Interviewer: The target is an acyl-CoA thioesterase: MNTFTKNIVVTQNNLDQLNHVNNVQYVQWVQDIAEQHWYKETTEAIRSTYFWVMINHYIEYKKEAKLGETIIVTTYVKETKGVKSTRIVEFSNLEDTLLAKSTTQWCFIDAKSKRPIRIPKDIAQIFS

The starting binder is a nanobody, numbered sequentially along its chain: EVQLVESGGGLVQAGGSLRLSCVASGINAYPTRLAWYRQPPGNERDWVATIVFDLTKYADSVKGRFTVSRDNAKNTLYLQMNSLEPEDTATYYCWDRARKIWGQGTLVTVSS

The predicted pose of the binder on its target:
Amino acid sequence: MNTFTKNIVVTQNNLDQLNHVNNVQYVQWVQDIAEQHWYKETTEAIRSTYFWVMINHYIEYKKEAKLGETIIVTTYVKETKGVKSTRIVEFSNLEDTLLAKSTTQWCFIDAKSKRPIRIPKDIAQIFS
Amino acid sequence: EVQLVESGGGLVQAGGSLRLSCVASGINAYPTRLAWYRQPPGNERDWVATIVFDLTKYADSVKGRFTVSRDNAKNTLYLQMNSLEPEDTATYYCWDRARKIWGQGTLVTVSS
């Protein structure tokens, strides 16, 4: 299973009125890490040929995070089926406690035709 | 396929030291995020320490006595345990949360 991990230190700009990381901020981080993982594993030729469109996003908020905390973000593709891919993003602290968990579904698009296309075997294997 | 194998457990007297190893195999790249857990006899697994890249964090019960380190060239995570106490008696596990893989565990017994 191909995983991608990064860490984020919580800053003032990430906080809501209760001084916890804003729920919308997690949604932005989900988008960011999915894109980063895609760019890390693919060539410019692949990225000019194909792109992804998010179909839906389910996110659970389990525990708050506060200013100065380090959040560990880990992502992987759980399942690839036809034209769709299911991605997991997990947010945790340094004590190995889950803070939030995101599940997204993505549709694979041919850039030329603008239509959904079956995910090629070589691309599916990168993230498997 | 990723596998984690712990070693270095054994019997040691209180006040002594042990170094545990967790070797990761079946991967082209060393896991960036690993943790140590321990399970005392008859109890649940407790978090001991985390390493993510070069960041470390320790449970309060082991802070100052235990140190994690790793050798990326050997795909190995270490847990240096000093000033051991009978309460440190447990099976110690290496955990890769990203891949959801546990090692088999290594038993540490600390006698008084």

Where do they meet?

Designer: On the target's strand residues Thr5, Lys6, Asn7, Thr70, Ile72, Thr74, Tyr76, Glu90 and Ser92, and its loop residues Met1, Thr3, Leu94, Glu95 and Asp96. All structures and binding outcomes here are computed, not measured.

Interviewer: Each mutant edits the binder that is the running best. Would dropping R33M mean missing a better one?

Designer: No, predicted binding falls sharply. In CDR1, Arg33 packs on the target's Ile72, hydrogen-bonds to Ser92 and forms a salt bridge with Asp96. Methionine cannot supply those polar links, and no reliable pose emerges.

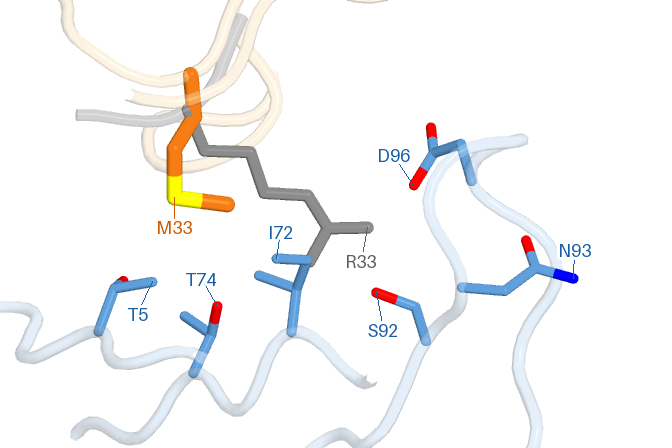
R33M near target Ile72, Ser92 and Asp96, with the old side chain gray, the new orange and target residues blue. These views use one predicted model apiece and draw its polar contacts as dashes; a bond that most other predictions lack is treated as absent in the text.

Interviewer: What consequence do R97F and K100H have together?

Designer: Much weaker predicted binding, with no trustworthy pose. In CDR3, Arg97 pairs with the target's Asp96, and Lys100 with Glu90. Losing both positive charges may explain it, but neither edit is isolated.

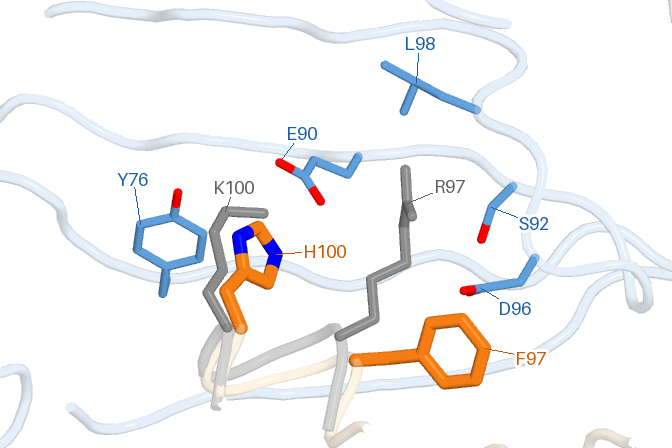
R97F and K100H laid onto the earlier pose, near target Glu90 and Asp96.

Interviewer: True or false: A29V costs some binding.

Designer: False; predicted binding improves, and this becomes the running best. Neither side chain at this CDR1 position steadily touches the target, so the effect is presumably indirect. Elsewhere, Arg33 and Arg99 gain hydrogen bonds to the target's Asn93 and Met1 backbones, respectively, and Leu55 reaches Asn7, while Ala98 leaves Thr3.

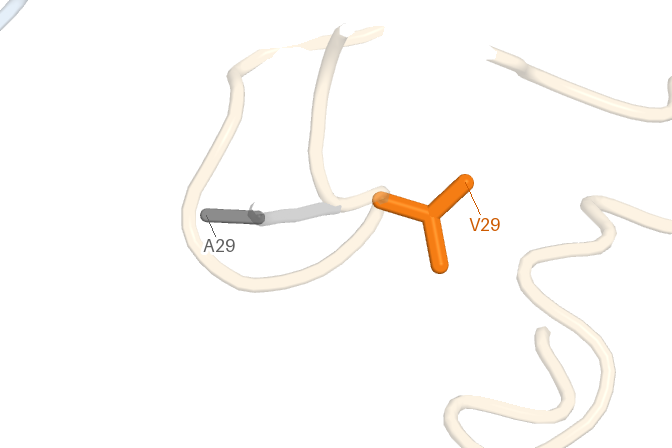
A29V, with the old binder laid onto the new pose and no target residue close enough to draw.

Interviewer: Does the R99N mutant bind more tightly than the running best?

Designer: No, it is predicted to be weaker. CDR3's Arg99 packs against and hydrogen-bonds to both Met1 and Thr3 of the target. Asparagine, probably too short, keeps only the Met1 packing.

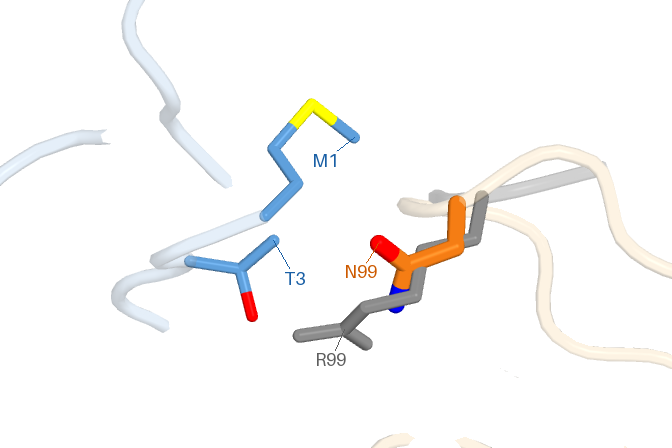
R99N beside target Met1 and Thr3.

Interviewer: Pick the word for R99M: stronger or weaker?

Designer: Weaker, by a wide predicted margin. Methionine also keeps only the target's Met1 packing. Length alone seems insufficient without arginine's hydrogen-bonding tip.

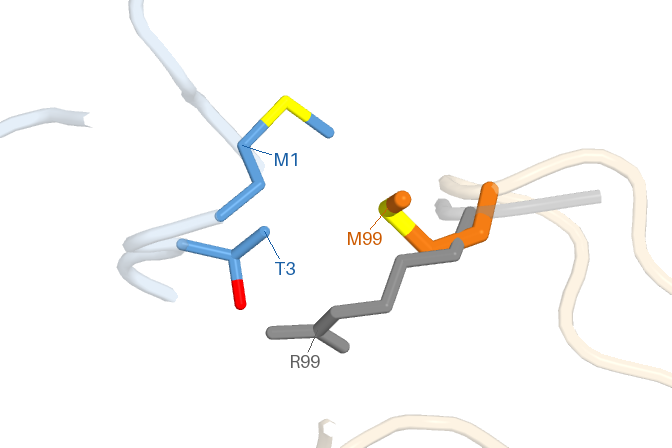
R99M beside target Met1 and Thr3.

Interviewer: Would I miss a better binder by skipping P31D with R97T?

Designer: Yes, predicted binding improves, so both carry forward. CDR1's Pro31 only grazes the target's Thr5, whereas Asp31 makes a backbone hydrogen bond to it. Thr97 gives up arginine's salt bridges to Glu90 and Asp96 but still packs on and hydrogen-bonds to Asp96. Either edit could be responsible.

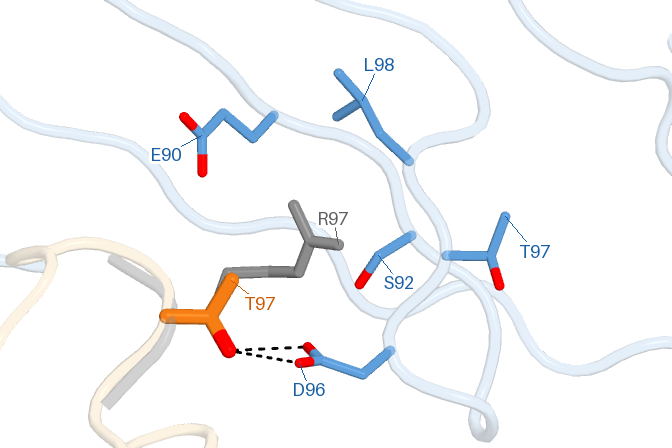
R97T near target Glu90, Ser92 and Asp96.

Interviewer: What does R33L do to binding?

Designer: It strengthens it in the prediction, giving a new running best. Leucine keeps the packing on the target's Ile72 while shedding arginine's links to Glu90, Ser92 and Asp96. Binder Lys57 gains a salt bridge with Glu95, and Tyr37 stops packing on Asp96. A branched hydrophobe may suit Ile72 well; methionine's different outcome could reflect its flexibility or the earlier sequence around it.

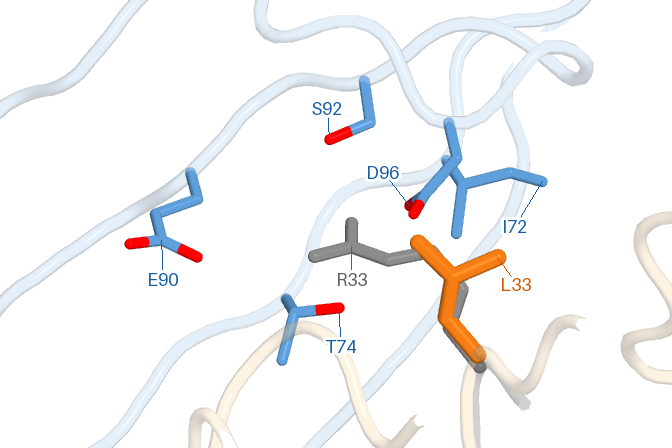
R33L near target Ile72, Glu90, Ser92 and Asp96.

Interviewer: True or false: V52N with R99D loses binding.

Designer: True, heavily so in the prediction, and the pose changes. CDR2's Val52 packs on the target's Ile72, but Asn52 lands by Glu41 and Ile126. Asp99 has no steady contact, forfeiting Met1 and Thr3. Both changes plausibly contribute.

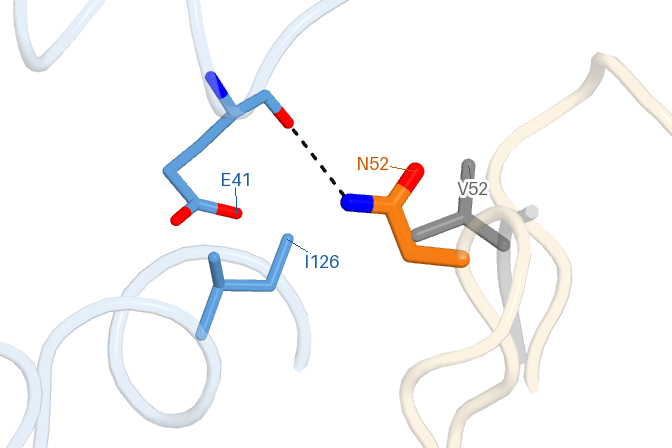
V52N near target Glu41 and Ile126, with the old binder laid onto the new pose.

Interviewer: Is the K100E mutant tighter than the running best?

Designer: No, its computed binding is far weaker. Lysine's salt bridge with the target's Glu90 gives way to neighboring negative charges, which likely repel.

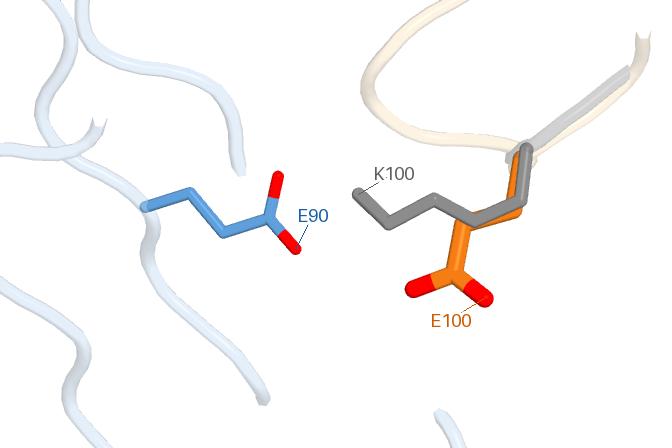
K100E beside target Glu90.

Interviewer: L33H with K100H: stronger or weaker?

Designer: Much weaker, as modelled. His33 still packs on the target's Ile72, but His100, shorter than lysine and mostly neutral, scarcely reaches Glu90. The lost salt bridge is a likely cause, though His33 may contribute.

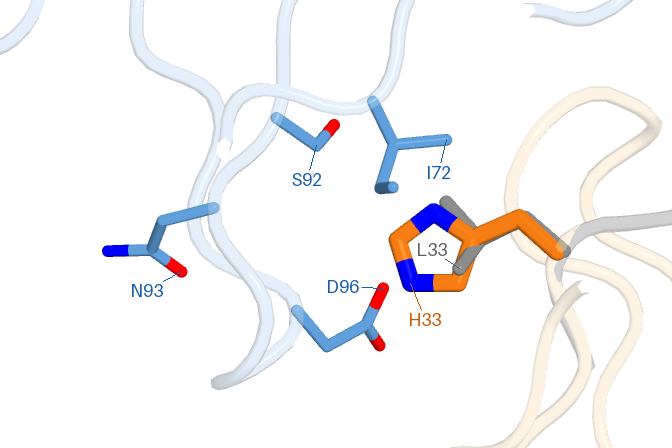
L33H near target Ile72, Ser92 and Asp96.

Interviewer: I'm tempted to drop W95R. Would I miss anything?

Designer: No, predicted binding declines. CDR3's Trp95 hydrogen-bonds to the target's Asp96, which arginine hardly contacts despite its opposite charge. Binder Leu33 and Ala35 now pack there instead. The rigid ring probably positions its donor better.

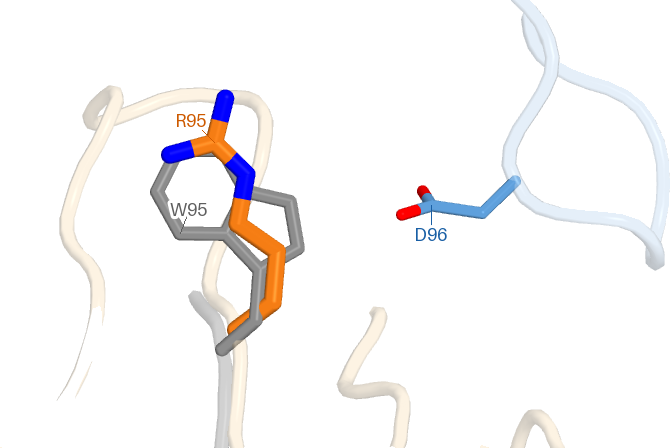
W95R beside target Asp96.

Interviewer: How does T97Y affect binding?

Designer: It is predicted to weaken greatly. Tyrosine packs on the target's Ser92 and Asp96, and binder Tyr37 regains packing on Asp96, but threonine's hydrogen bond to that aspartate disappears. Extra bulk seems a poor substitute.

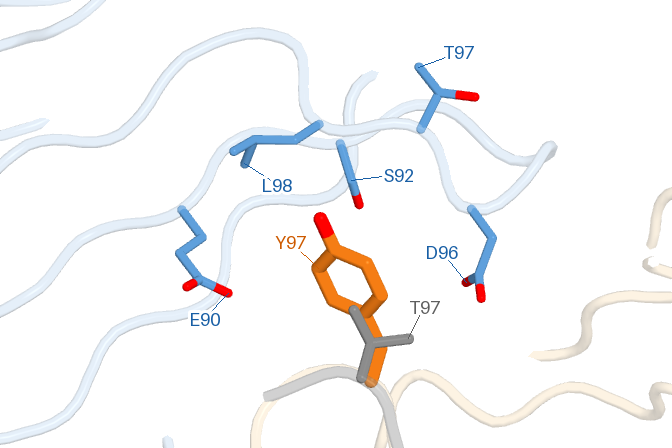
T97Y near target Ser92 and Asp96.

Interviewer: True or false: Y30P with T97R sacrifices binding.

Designer: True, and the predicted loss is large. Position 30 in CDR1 has no steady target contact either way. Arg97 restores salt bridges with the target's Glu90 and Asp96, while Arg99 loses packing on Thr3. These contacts don't explain so large a drop; proline may distort CDR1, but it isn't tested alone.

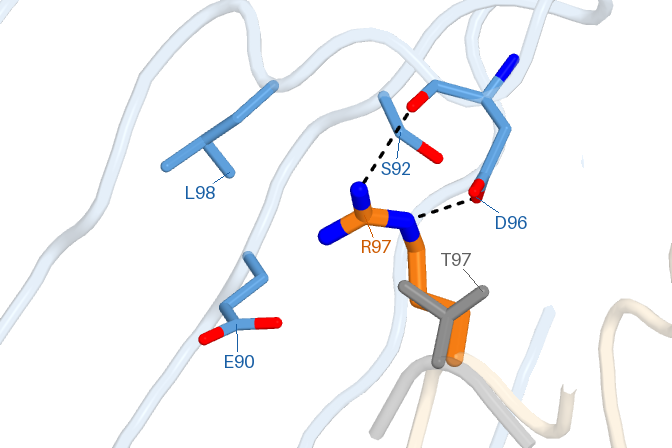
T97R near target Glu90, Ser92 and Asp96.

Interviewer: Does F53Y bind more tightly than the running best?

Designer: No, modelled binding is weaker. CDR2's Phe53 packs on the target's Thr5 and Lys6. Tyrosine keeps Thr5 and adds a hydrogen bond to its backbone but loses Lys6, suggesting the hydroxyl shifts the ring unfavorably.

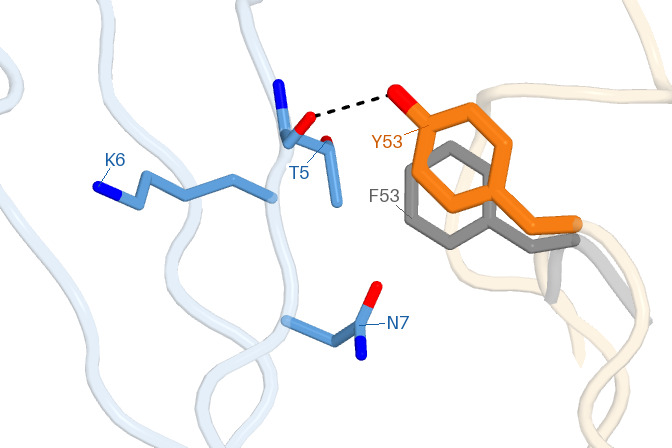
F53Y near target Thr5, Lys6 and Asn7.

Interviewer: Stronger or weaker for L55S?

Designer: Predicted weaker. CDR2's Leu55 spans the target's Asn7 and Leu94, while serine touches only Leu94. Binder Phe53 picks up Asn7, apparently without replacing leucine's nonpolar bulk.

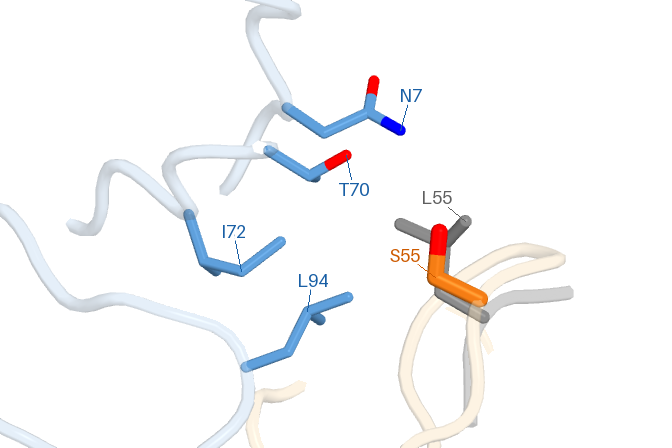
L55S near target Asn7 and Leu94.

Interviewer: Would leaving out L55H with T97P mean missing a better binder?

Designer: No, expected binding drops steeply, with no dependable pose. Histidine puts a polar ring where leucine meets the target's Asn7 and Leu94, and proline lacks threonine's ability to hydrogen-bond to Asp96. Their effects can't be separated.

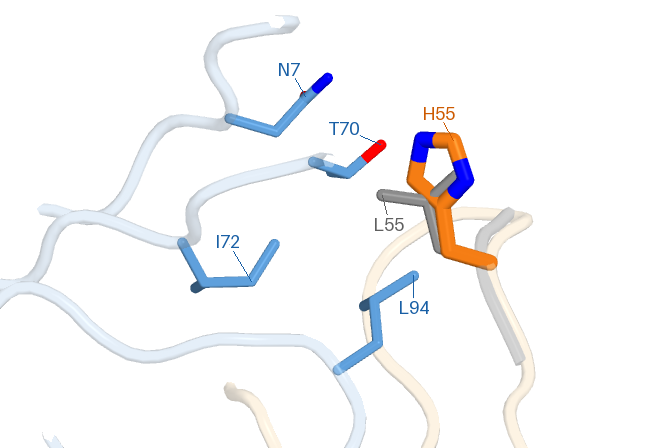
L55H laid onto the earlier pose, near target Asn7 and Leu94.

Interviewer: What follows from F53D?

Designer: Far weaker predicted binding, and no convincing pose. A small, charged aspartate probably cannot replace the ring's packing on the target's Thr5 and Lys6.

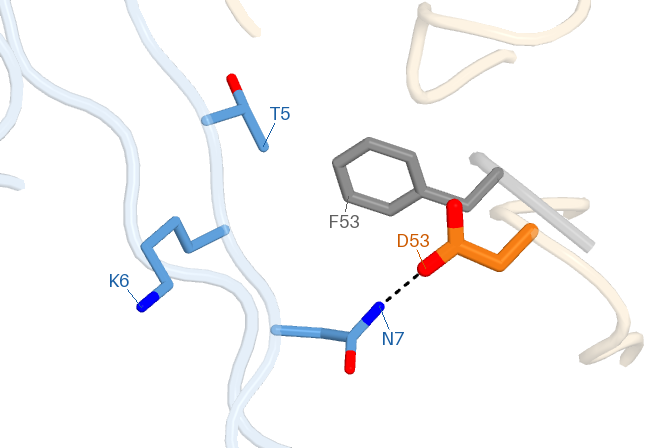
F53D near target Thr5, Lys6 and Asn7.

Interviewer: Which design comes out best overall?

Designer: The one carrying A29V, P31D, R33L and R97T, with a confidently modelled interface and far better predicted binding than the start: EVQLVESGGGLVQAGGSLRLSCVASGINVYDTLLAWYRQPPGNERDWVATIVFDLTKYADSVKGRFTVSRDNAKNTLYLQMNSLEPEDTATYYCWDTARKIWGQGTLVTVSS

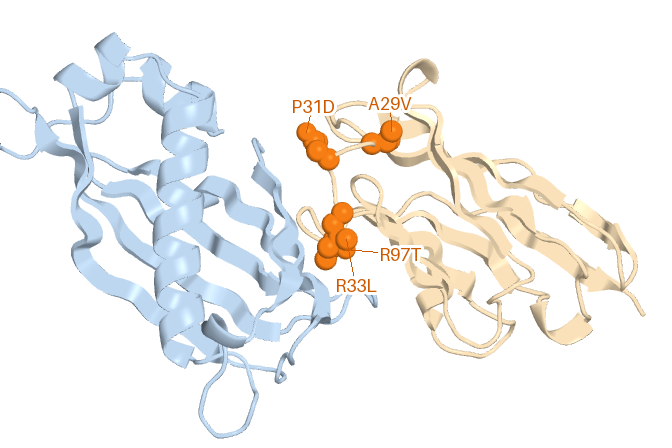
The final complex, with the target pale blue, the binder pale orange and side chains that differ from the start as orange spheres.

Interviewer: So what does this target want from a binder?

Designer: The predictions favor nonpolar packing across its strands: binder Leu33 and Val52 on Ile72, Phe53 on Thr5 and Lys6, and Leu55 between Asn7 and Leu94. Val29 helps without steady contact, and Asp31 adds a backbone bond to Thr5.

Around that, they favor well-placed polar partners: binder Lys100 for Glu90, Arg99 for Met1 and Thr3, and hydrogen bonds from Trp95 and Thr97 to Asp96. Binder Tyr37, Trp47, Thr50 and Lys57 also hold the target's Leu94 to Asp96 loop, though no edit tests them.

They disfavor a negative charge facing Glu90, replacing Arg99, tyrosine at 97, and small or more polar side chains at 53 and 55. Nor does every acidic target residue need an arginine: the best design has neutral side chains at binder positions 33, 95 and 97.